Designing a minibinder against a fibronectin type-III domain-containing protein

The target is a fibronectin type-III domain-containing protein from Neognathae.

Target sequence: MCRILCKCSFFFFSENFKLFVCYNMSVYPIYENKVAAPYSLQTYIQEKEPSEGPVADTGFPGKNEVTIKWNEISKDKRNGFISNYTIFYKPEGGKELNETVNSDVLQYTLKSLQANTQYTVYIMASNRAGGTSGEPKTFKTLKFSKYFPSKASKNDKHGLNLT

Starting binder sequence: MEERIKKIKMYIKLADGEIPVASIEIENKEAKSPEASAHINAFEAHVKLMGDKPISEFPILFESLYKIYLEALKQ

A model of the two together, with the target as the first chain:
Amino acid sequence: MCRILCKCSFFFFSENFKLFVCYNMSVYPIYENKVAAPYSLQTYIQEKEPSEGPVADTGFPGKNEVTIKWNEISKDKRNGFISNYTIFYKPEGGKELNETVNSDVLQYTLKSLQANTQYTVYIMASNRAGGTSGEPKTFKTLKFSKYFPSKASKNDKHGLNLT
Amino acid sequence: MEERIKKIKMYIKLADGEIPVASIEIENKEAKSPEASAHINAFEAHVKLMGDKPISEFPILFESLYKIYLEALKQ
Repeated sequence: MCRILCKCSFFFFSENFKLFVCYNMSVYPIYENKVAAPYSLQTYIQEKEPSEGPVADTGFPGKNEVTIKWNEISKDKRNGFISNYTIFYKPEGGKELNETVNSDVLQYTLKSLQANTQYTVYIMASNRAGGTSGEPKTFKTLKFSKYFPSKASKNDKHGLNLT
Repeated sequence: MEERIKKIKMYIKLADGEIPVASIEIENKEAKSPEASAHINAFEAHVKLMGDKPISEFPILFESLYKIYLEALKQ
């Protein structure tokens, strides 16, 4: 039975590598003195928690729900691959709740909220090394649901104003 | 049983440019004993990033290189 023994040695030409920067890494295997096509991936050398967290945009809250939106953290502030976002929200005088979403999600609808109630919300962006939260925001849910006429749109009415 | 040495060159590129890189050599030798098969899982390397430190001090980079090593073995 054949077994494989692996030994690897690394030599960097430059000592100016930055630990918390995302690099494109291409590795060219050599087989029997022939260079093959490279394998490529993006990597950090090391990670630390993001330098800033995302800022929530609460838009216009409903009676029992709100859609929270945010933007990606600037590449130079991520300090690692963002793995998820956690939305923390708390009704005035109540306890804090949270929801966690994948890193490809930049908006989320909080449901089952109390009507006519002030909430505080903030979002934590997390990488492998830790999480960093953005500035908290407040919003207040409506006392009554909004009514929206269905099928009113610009294309249907040759630019009619929505009411 | 044939000894196979793989040489893998690594090019690290910043978002807006290229940085000169060191070559990375990965040796892949047939093992003679059961202990040697564990060497694939104990992938070891020295990295001259900040004064000749072992790769174990850079777990993110180690994981990335190990993924590429596994892909290279499939050829």

Every structure and every binding outcome described here is a computed prediction, not a measurement.

1. The starting design, our current lead, cannot be placed reliably on the target, so we know none of its contacts. Do K7V and I8V in its first strand, E30A in a loop and H46M in its first helix make predicted binding tighter or looser? Looser, and the lead stays. The variant cannot be placed either, so contacts offer no explanation.

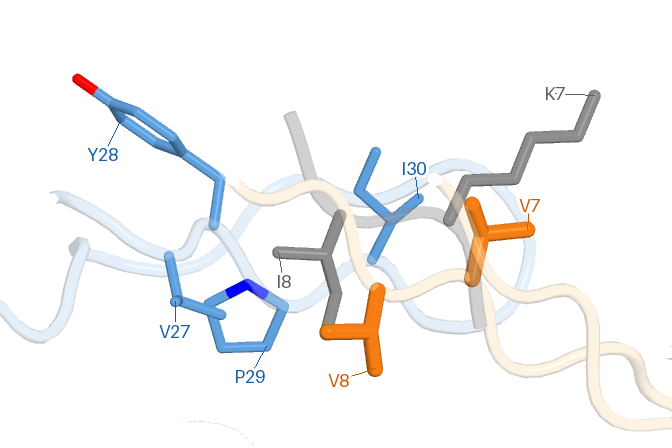
K7V and I8V are shown near target Val27, Tyr28, Pro29 and Ile30, with old side chains in gray, new ones in orange and target residues in blue. Each close-up shows one of several predicted models, with close polar atoms joined by dashes; a bond that most other predictions lack is treated as absent in the text.

2. V47K puts a positive charge in the binder's first helix, at a valine with no known target partner. True or false: the variant is predicted to bind less tightly than the current lead? True, so we keep the valine. Its position on the target remains uncertain, as does the reason for the loss.

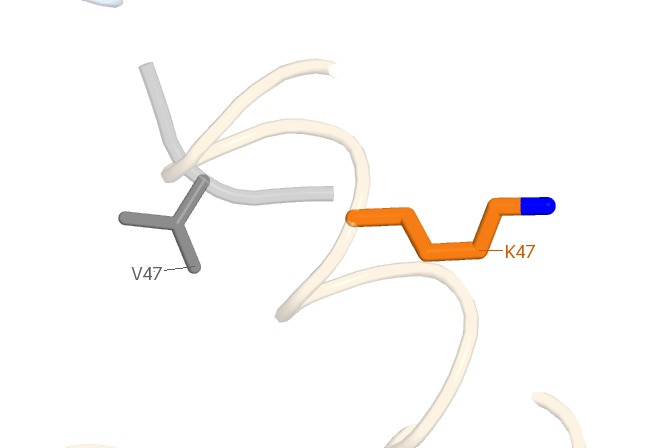
V47K is shown with the old binder laid onto the new pose and no target residue close enough to draw.

3. Still without contacts to guide us, take I5V and A15Y in loops, M10L in the first strand and E71K in the second helix. Is their effect on predicted affinity positive, negative or null? Strongly positive, and all four enter the current lead. The binder now has a defined pose: its Leu10 rests against target Val27 and Pro29, its Tyr15 forms a backbone hydrogen bond with target Asn24, and its Lys71 lies against target Tyr39. Binder Val5 finds no consistent partner. Leucine plausibly suits that nonpolar patch, but we cannot credit any one mutation.

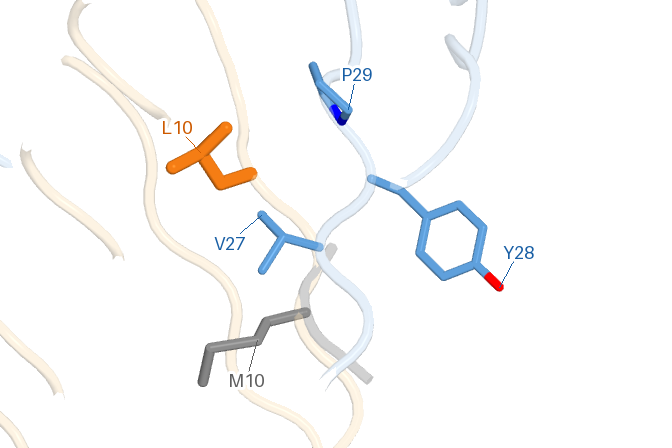
M10L is shown near target Val27, Tyr28 and Pro29, with the old binder laid onto the new pose.

4. Next come K13Y in the strand and Y15I, P20E and A22V in the following loop. Binder Lys13 and Tyr15 bond backbone to backbone with target Ser26 and Asn24, respectively. Binder Pro20 has no regular contact, and Ala22 grazes target Phe12, Phe13 and Phe17. Would you expect a tighter or a looser hold? The prediction is far looser, and the lead is unchanged. The defined pose is lost, perhaps because strand pairing or loop shape is disturbed, though the four effects cannot be separated.

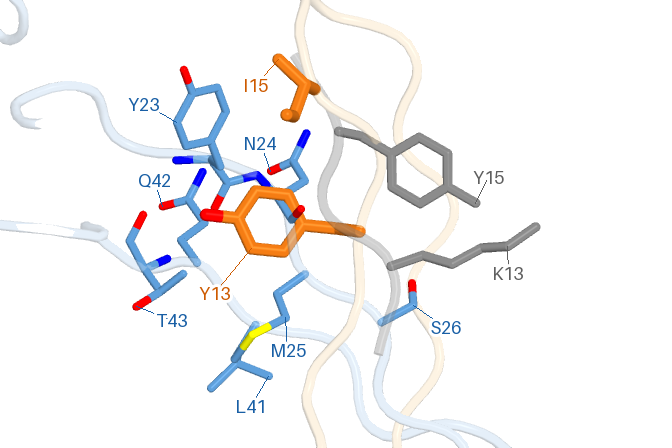
Y15I and K13Y are laid onto the earlier pose, near target Tyr23 through Ser26 and Leu41 through Thr43.

5. I12L changes a strand residue that touches target Met25 and Val27, and L14Q a loop residue that touches target Phe17 and Met25. Is it true that the pair weakens modelled binding? It is, by a wide margin, so neither is kept. The variant has no dependable placement. Polar glutamine may be a poor partner for two greasy side chains, and leucine's different branching could matter too.

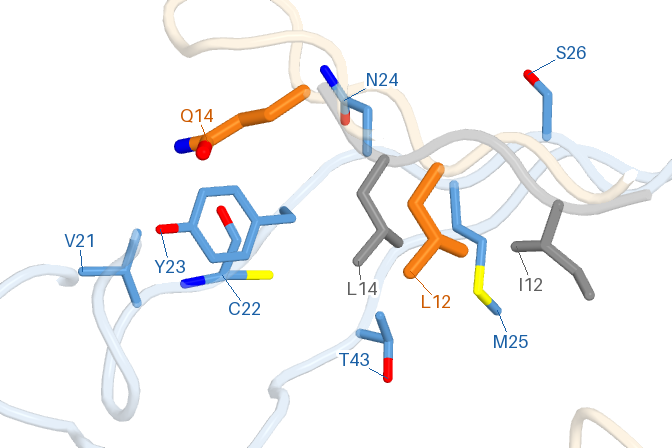
I12L and L14Q are laid onto the earlier pose, near target Val21 through Ser26 and Thr43.

6. Now pair I12L with the loop mutation A22P. Binder Ile12 leans on target Met25 and Val27, while binder Ala22 only brushes the target's phenylalanines. Does predicted affinity rise, fall or stay level? It falls steeply, and the lead stands. Again no clear pose emerges. The repetition casts suspicion on I12L, but proline restricts the backbone and could do harm of its own.

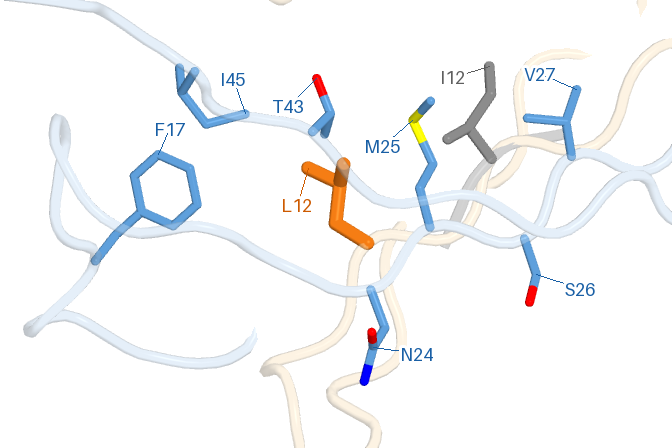
I12L is laid onto the earlier pose, among target residues including Phe17, Met25 and Val27.

7. This step joins two loop mutations, L14Q and F58Y. Binder Leu14 sits against target Phe17 and Met25, and binder Phe58 against target Ile45. Can you tell whether the computed binding tightens or loosens? It loosens greatly, and we set the variant aside. It cannot be located reliably on the target. Both variants carrying L14Q have fared badly, which suggests, without isolating it, that position 14 prefers a hydrophobic side chain.

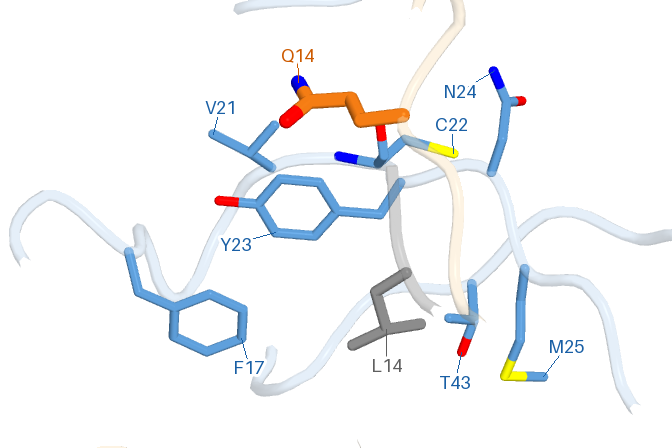
L14Q is laid onto the earlier pose, among target residues including Phe17, Tyr23 and Met25.

8. L10Y alone replaces the strand leucine that meets target Val27 and Pro29. True or false: predicted binding is weaker than the current lead's? True, and much weaker, so leucine stays. The pose becomes uncertain, and here a single mutation is responsible. A likely reading is that this small nonpolar patch cannot accommodate a large, rigid ring tipped with a hydroxyl.

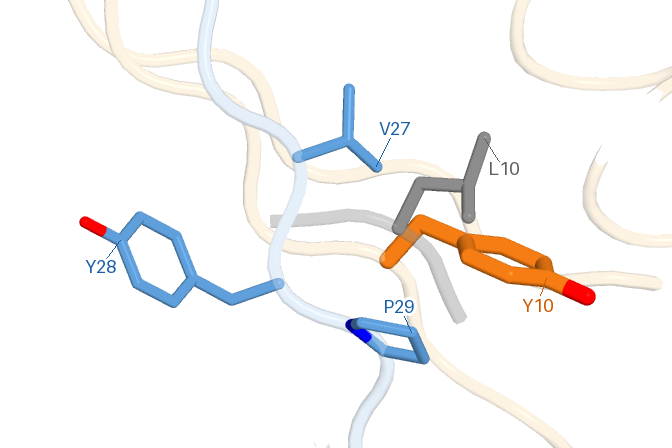
L10Y is shown beside target Val27, Tyr28 and Pro29.

9. Consider S23P in a loop and H46Y in the first helix. Binder Ser23 skims target Phe10, Phe11 and Phe13, and binder His46 skims target Cys8 and Phe10. Is the computed effect on affinity positive, negative or null? Positive, and both join the current lead. Neither new residue holds a steady contact, but the binder shifts. Its Val5 reaches target Tyr31, and its Ser64 touches and hydrogen bonds to target Thr43. Meanwhile binder Ile12, Val21 and Glu30 leave target Val27, Tyr23 and Ile4, respectively. The benefit seems indirect, perhaps from a change in the binder's own shape.

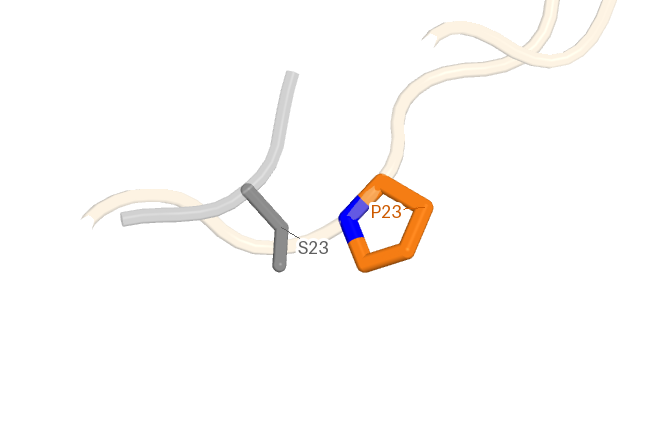
S23P is shown with the old binder laid onto the new pose and no target residue near enough to draw.

10. Now take K13R in the strand, L49I in the first helix, K53L in a loop and A72G in the second helix. In the shifted pose, binder Lys13 pairs its backbone with target Asn24, while binder Leu49, Lys53 and Ala72 touch target Phe17, Phe13 and Tyr39, respectively. Is the predicted hold tighter or looser? Far looser, and none is carried forward. No trustworthy pose remains. Glycine and the beta-branched isoleucine both favor helices less than the residues they replace, which may contribute, but the blame cannot be assigned.

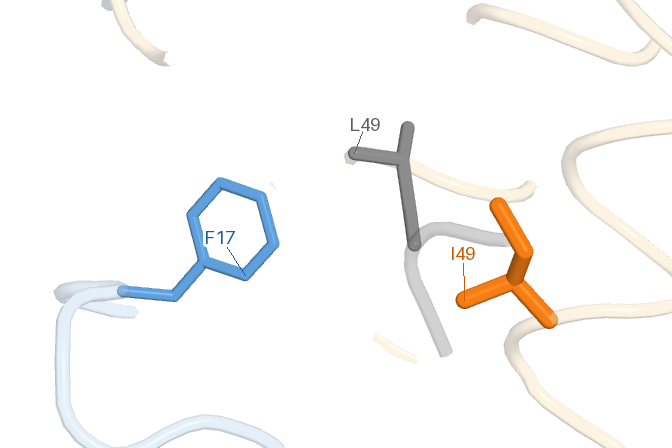
L49I is laid onto the earlier pose, beside target Phe17.

11. I68F alters the second helix, where binder Ile68 nestles among target Met25, Ser26 and Val27 on one strand and Tyr39, Ser40 and Leu41 on another. Is it true that modelled binding weakens? Yes, severely, and isoleucine stays. The pose shifts, and the phenylalanine reaches only target Val27, Tyr39 and Leu41. The ring is probably too bulky to sit where isoleucine does, so being hydrophobic is not enough.

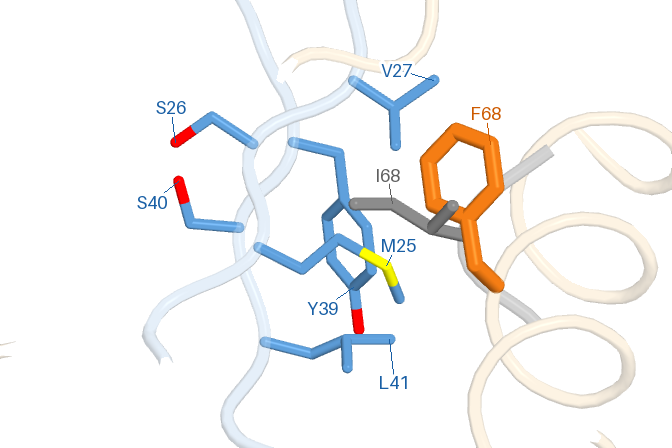
I68F is shown with target Met25, Ser26, Val27, Tyr39, Ser40 and Leu41.

12. F58Y returns by itself, at a loop phenylalanine that now touches target Leu19 and Ile45. Does the added hydroxyl raise predicted affinity, lower it or do nothing? It raises it, giving us a new current lead. Tyr58 keeps target Ile45 and trades Leu19 for Gln46. Elsewhere, binder Pro20 gains target Phe17, and binder Ile60 moves from target Arg128 to Tyr44 and Phe81. Tyrosine may suit this spot because it offers a ring to a nonpolar neighbor and a polar tip near a polar one. The loss in step 7 now points more toward L14Q, although the lead was different then.

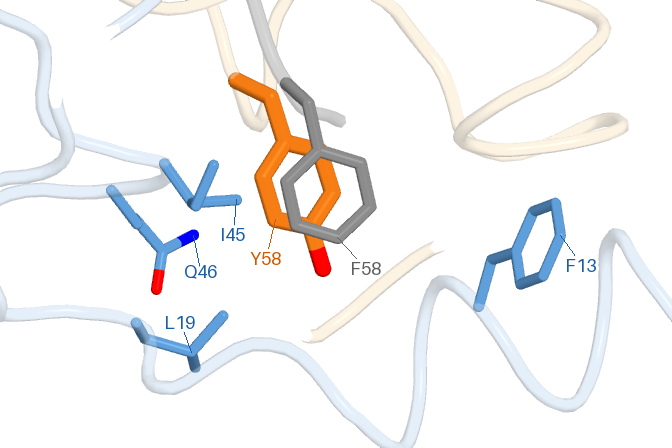
F58Y is shown with target Phe13, Leu19, Ile45 and Gln46.

13. I68W puts tryptophan in place of the helix isoleucine that spans target Met25 through Val27 and Tyr39 through Leu41. Would you predict tighter or looser binding? It comes out far looser, so the lead holds. Trp68 touches target Val27, Tyr39 and Leu41 and even hydrogen bonds to the backbone of Tyr39. But binder Leu49, Ser64 and Tyr69 lose target Phe17, Met25 and Val27, respectively. The large ring seems to prop the surfaces apart, at a cost the hydrogen bond cannot repay.

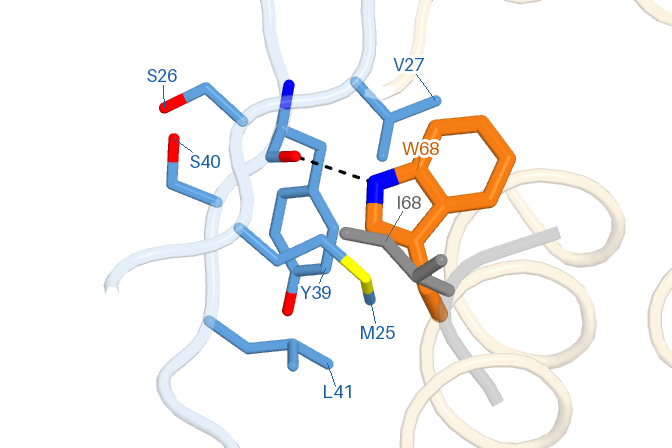
I68W is shown with target Met25 through Val27 and Tyr39 through Leu41.

14. This step combines L14I, P20V and E57Y in loops with Y69W in the second helix. Binder Leu14 touches target Tyr23, and Pro20 touches target Asn16, Phe17 and Tyr23. The backbone of binder Glu57 hydrogen bonds to target Gln46, and binder Tyr69 rests on target Val27. True or false: predicted binding gets weaker? True, and all four are dropped. Ile14 keeps its partner, but Val20 only grazes target Asn16, Tyr57 only grazes target Gln46, and Trp69 has no lasting contact. Other contacts are both gained and lost, so the thinner packing and missing hydrogen bond are plausible causes, with no single culprit.

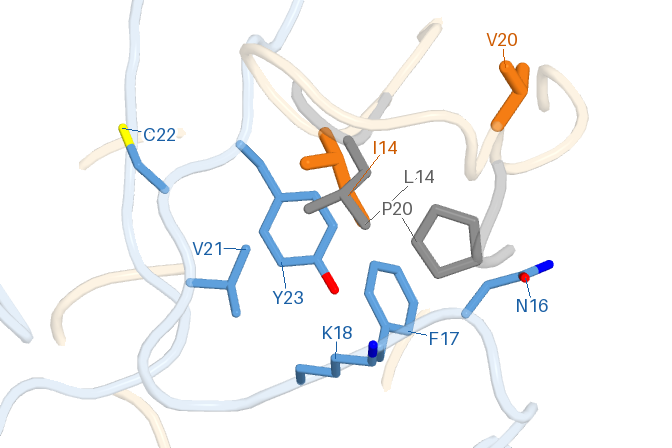
L14I and P20V are shown among target residues including Asn16, Phe17 and Tyr23.

15. Try K13Y in the strand, V47S and M50H in the first helix, and S64R in the second. Binder Lys13 pairs with target Asn24, binder Val47 has no steady partner, and binder Met50 touches target Phe17. Binder Ser64 fits against target Met25 and Thr43, hydrogen bonding to the latter. Is the predicted effect positive, negative or null? Negative, so the lead remains. Tyr13 keeps the backbone bond, leans on target Asn24 and bonds to target Ser26. Arg64 reaches target Leu41, Thr43 and Phe81 and bonds to the backbone of target Gln42. Yet His50 merely brushes target Ser14, and binder Pro20 loses its contacts. Losing the methionine's packing or the serine's close fit may outweigh the additions.

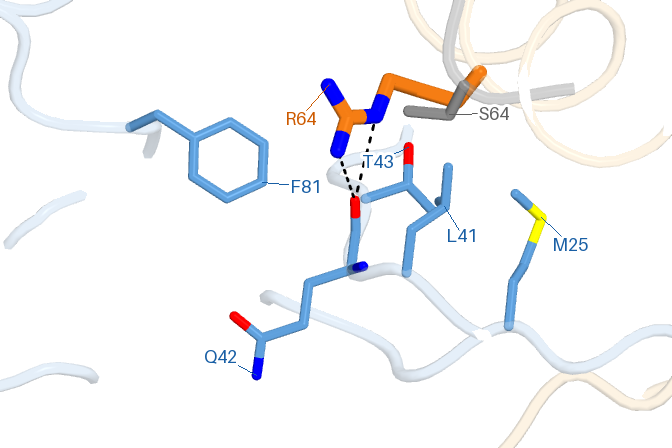
S64R is shown with target Met25, Leu41, Gln42, Thr43 and Phe81.

16. Y15W changes a loop tyrosine that now just reaches target Cys22, and I68E changes the helix isoleucine seated across two target strands. Is modelled binding tighter or looser? Much looser, and neither is kept. Trp15 lightly meets target Tyr23 and Asn24, while Glu68 retains only target Tyr39 and Leu41. Binder Lys6 also loses its packing against target Tyr31 and Glu32. Putting a charge on a largely hydrophobic patch is the likelier cause, given how sensitive position 68 is, though Y15W is not cleared.

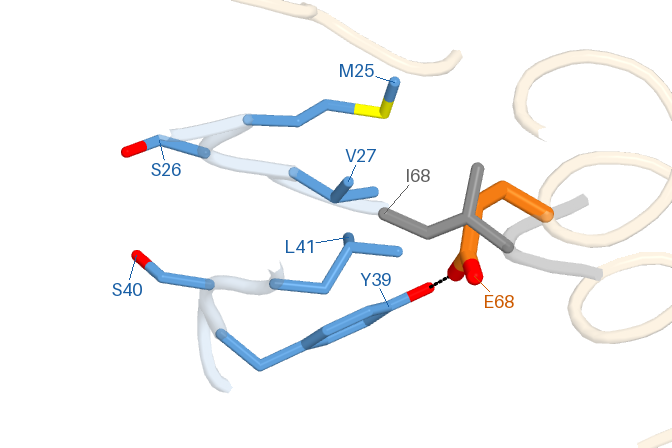
I68E is shown among target residues including Met25, Val27, Tyr39 and Leu41.

17. K13R comes alone, at the strand lysine whose backbone bonds to target Asn24. True or false: the variant is predicted to bind less tightly? False; it binds about equally, and the lead keeps lysine. Arg13 makes the same bond, presumably because a backbone interaction tolerates a similar side chain. Binder Pro20 loses target Asn16, Phe17 and Tyr23 at no evident cost, so those contacts probably explain little of the earlier declines.

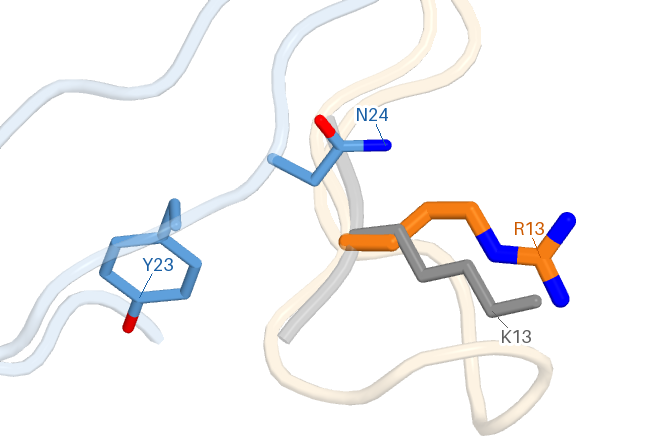
K13R is shown beside target Tyr23 and Asn24.

18. A22V enlarges a loop alanine that has no consistent target contact in the current lead. Is its effect on predicted affinity positive, negative or null? Essentially null, and alanine stays. Valine finds no partner either. Binder Tyr15 settles against target Cys22, and binder Pro20 again loses its contacts. Position 22 appears to lie far enough from the interface to accept a small change.

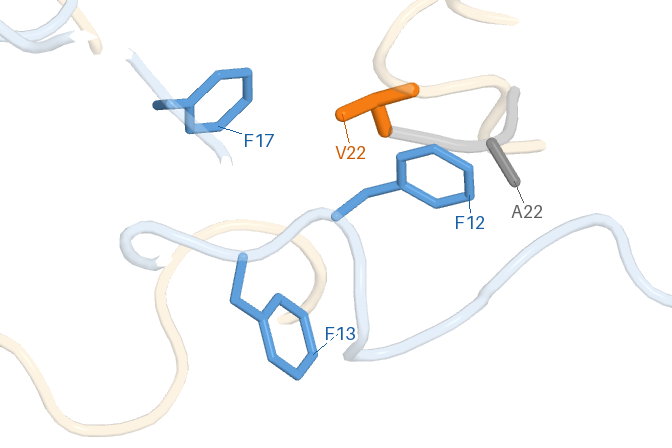
A22V is shown with target Phe12, Phe13 and Phe17.

The best design overall is the lead from step 12, carrying I5V, M10L, A15Y, S23P, H46Y, F58Y and E71K. It is predicted to bind far better than the starting design, and its interface is modelled with confidence.

Final binder sequence: MEERVKKIKLYIKLYDGEIPVAPIEIENKEAKSPEASAHINAFEAYVKLMGDKPISEYPILFESLYKIYLKALKQ

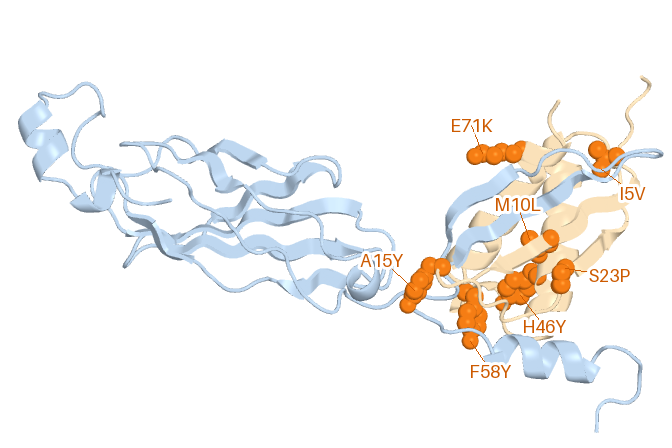
The whole final complex shows the target in pale blue and the binder in pale orange, with side chains that differ from the start as orange spheres.

So what does this target want from a binder? The predictions favor a strand that pairs with its own, with binder Lys6, Lys7, Lys9, Tyr11 and Lys13 making backbone bonds along target Ile30, Tyr28, Ser26 and Asn24. Aliphatic side chains go with that pairing: binder Leu10, Ile12 and Leu14 together cover target Phe17, Tyr23, Met25 and Val27.

They also favor a helix laid across the target's strands, with isoleucine at binder position 68. Around it, the small, polar Ser64 bonds to target Thr43, Lys71 and Ala72 meet target Tyr39, and Glu63 forms a salt bridge with target Arg128. In the preceding loop, tyrosine is preferred to phenylalanine at position 58, beside target Ile45 and Gln46. The binder's hydrophobic Leu49 and Met50 cover target Phe17, though neither is tested alone.

The predictions argue most clearly against tyrosine at position 10 and large aromatic rings at position 68. From combined mutations, and so with less certainty, they also discourage glutamate at 68, glutamine at 14 and leucine at 12. On this surface they favor side chains that fit the nonpolar patches over bulkier ones, even when the bulkier one adds a hydrogen bond.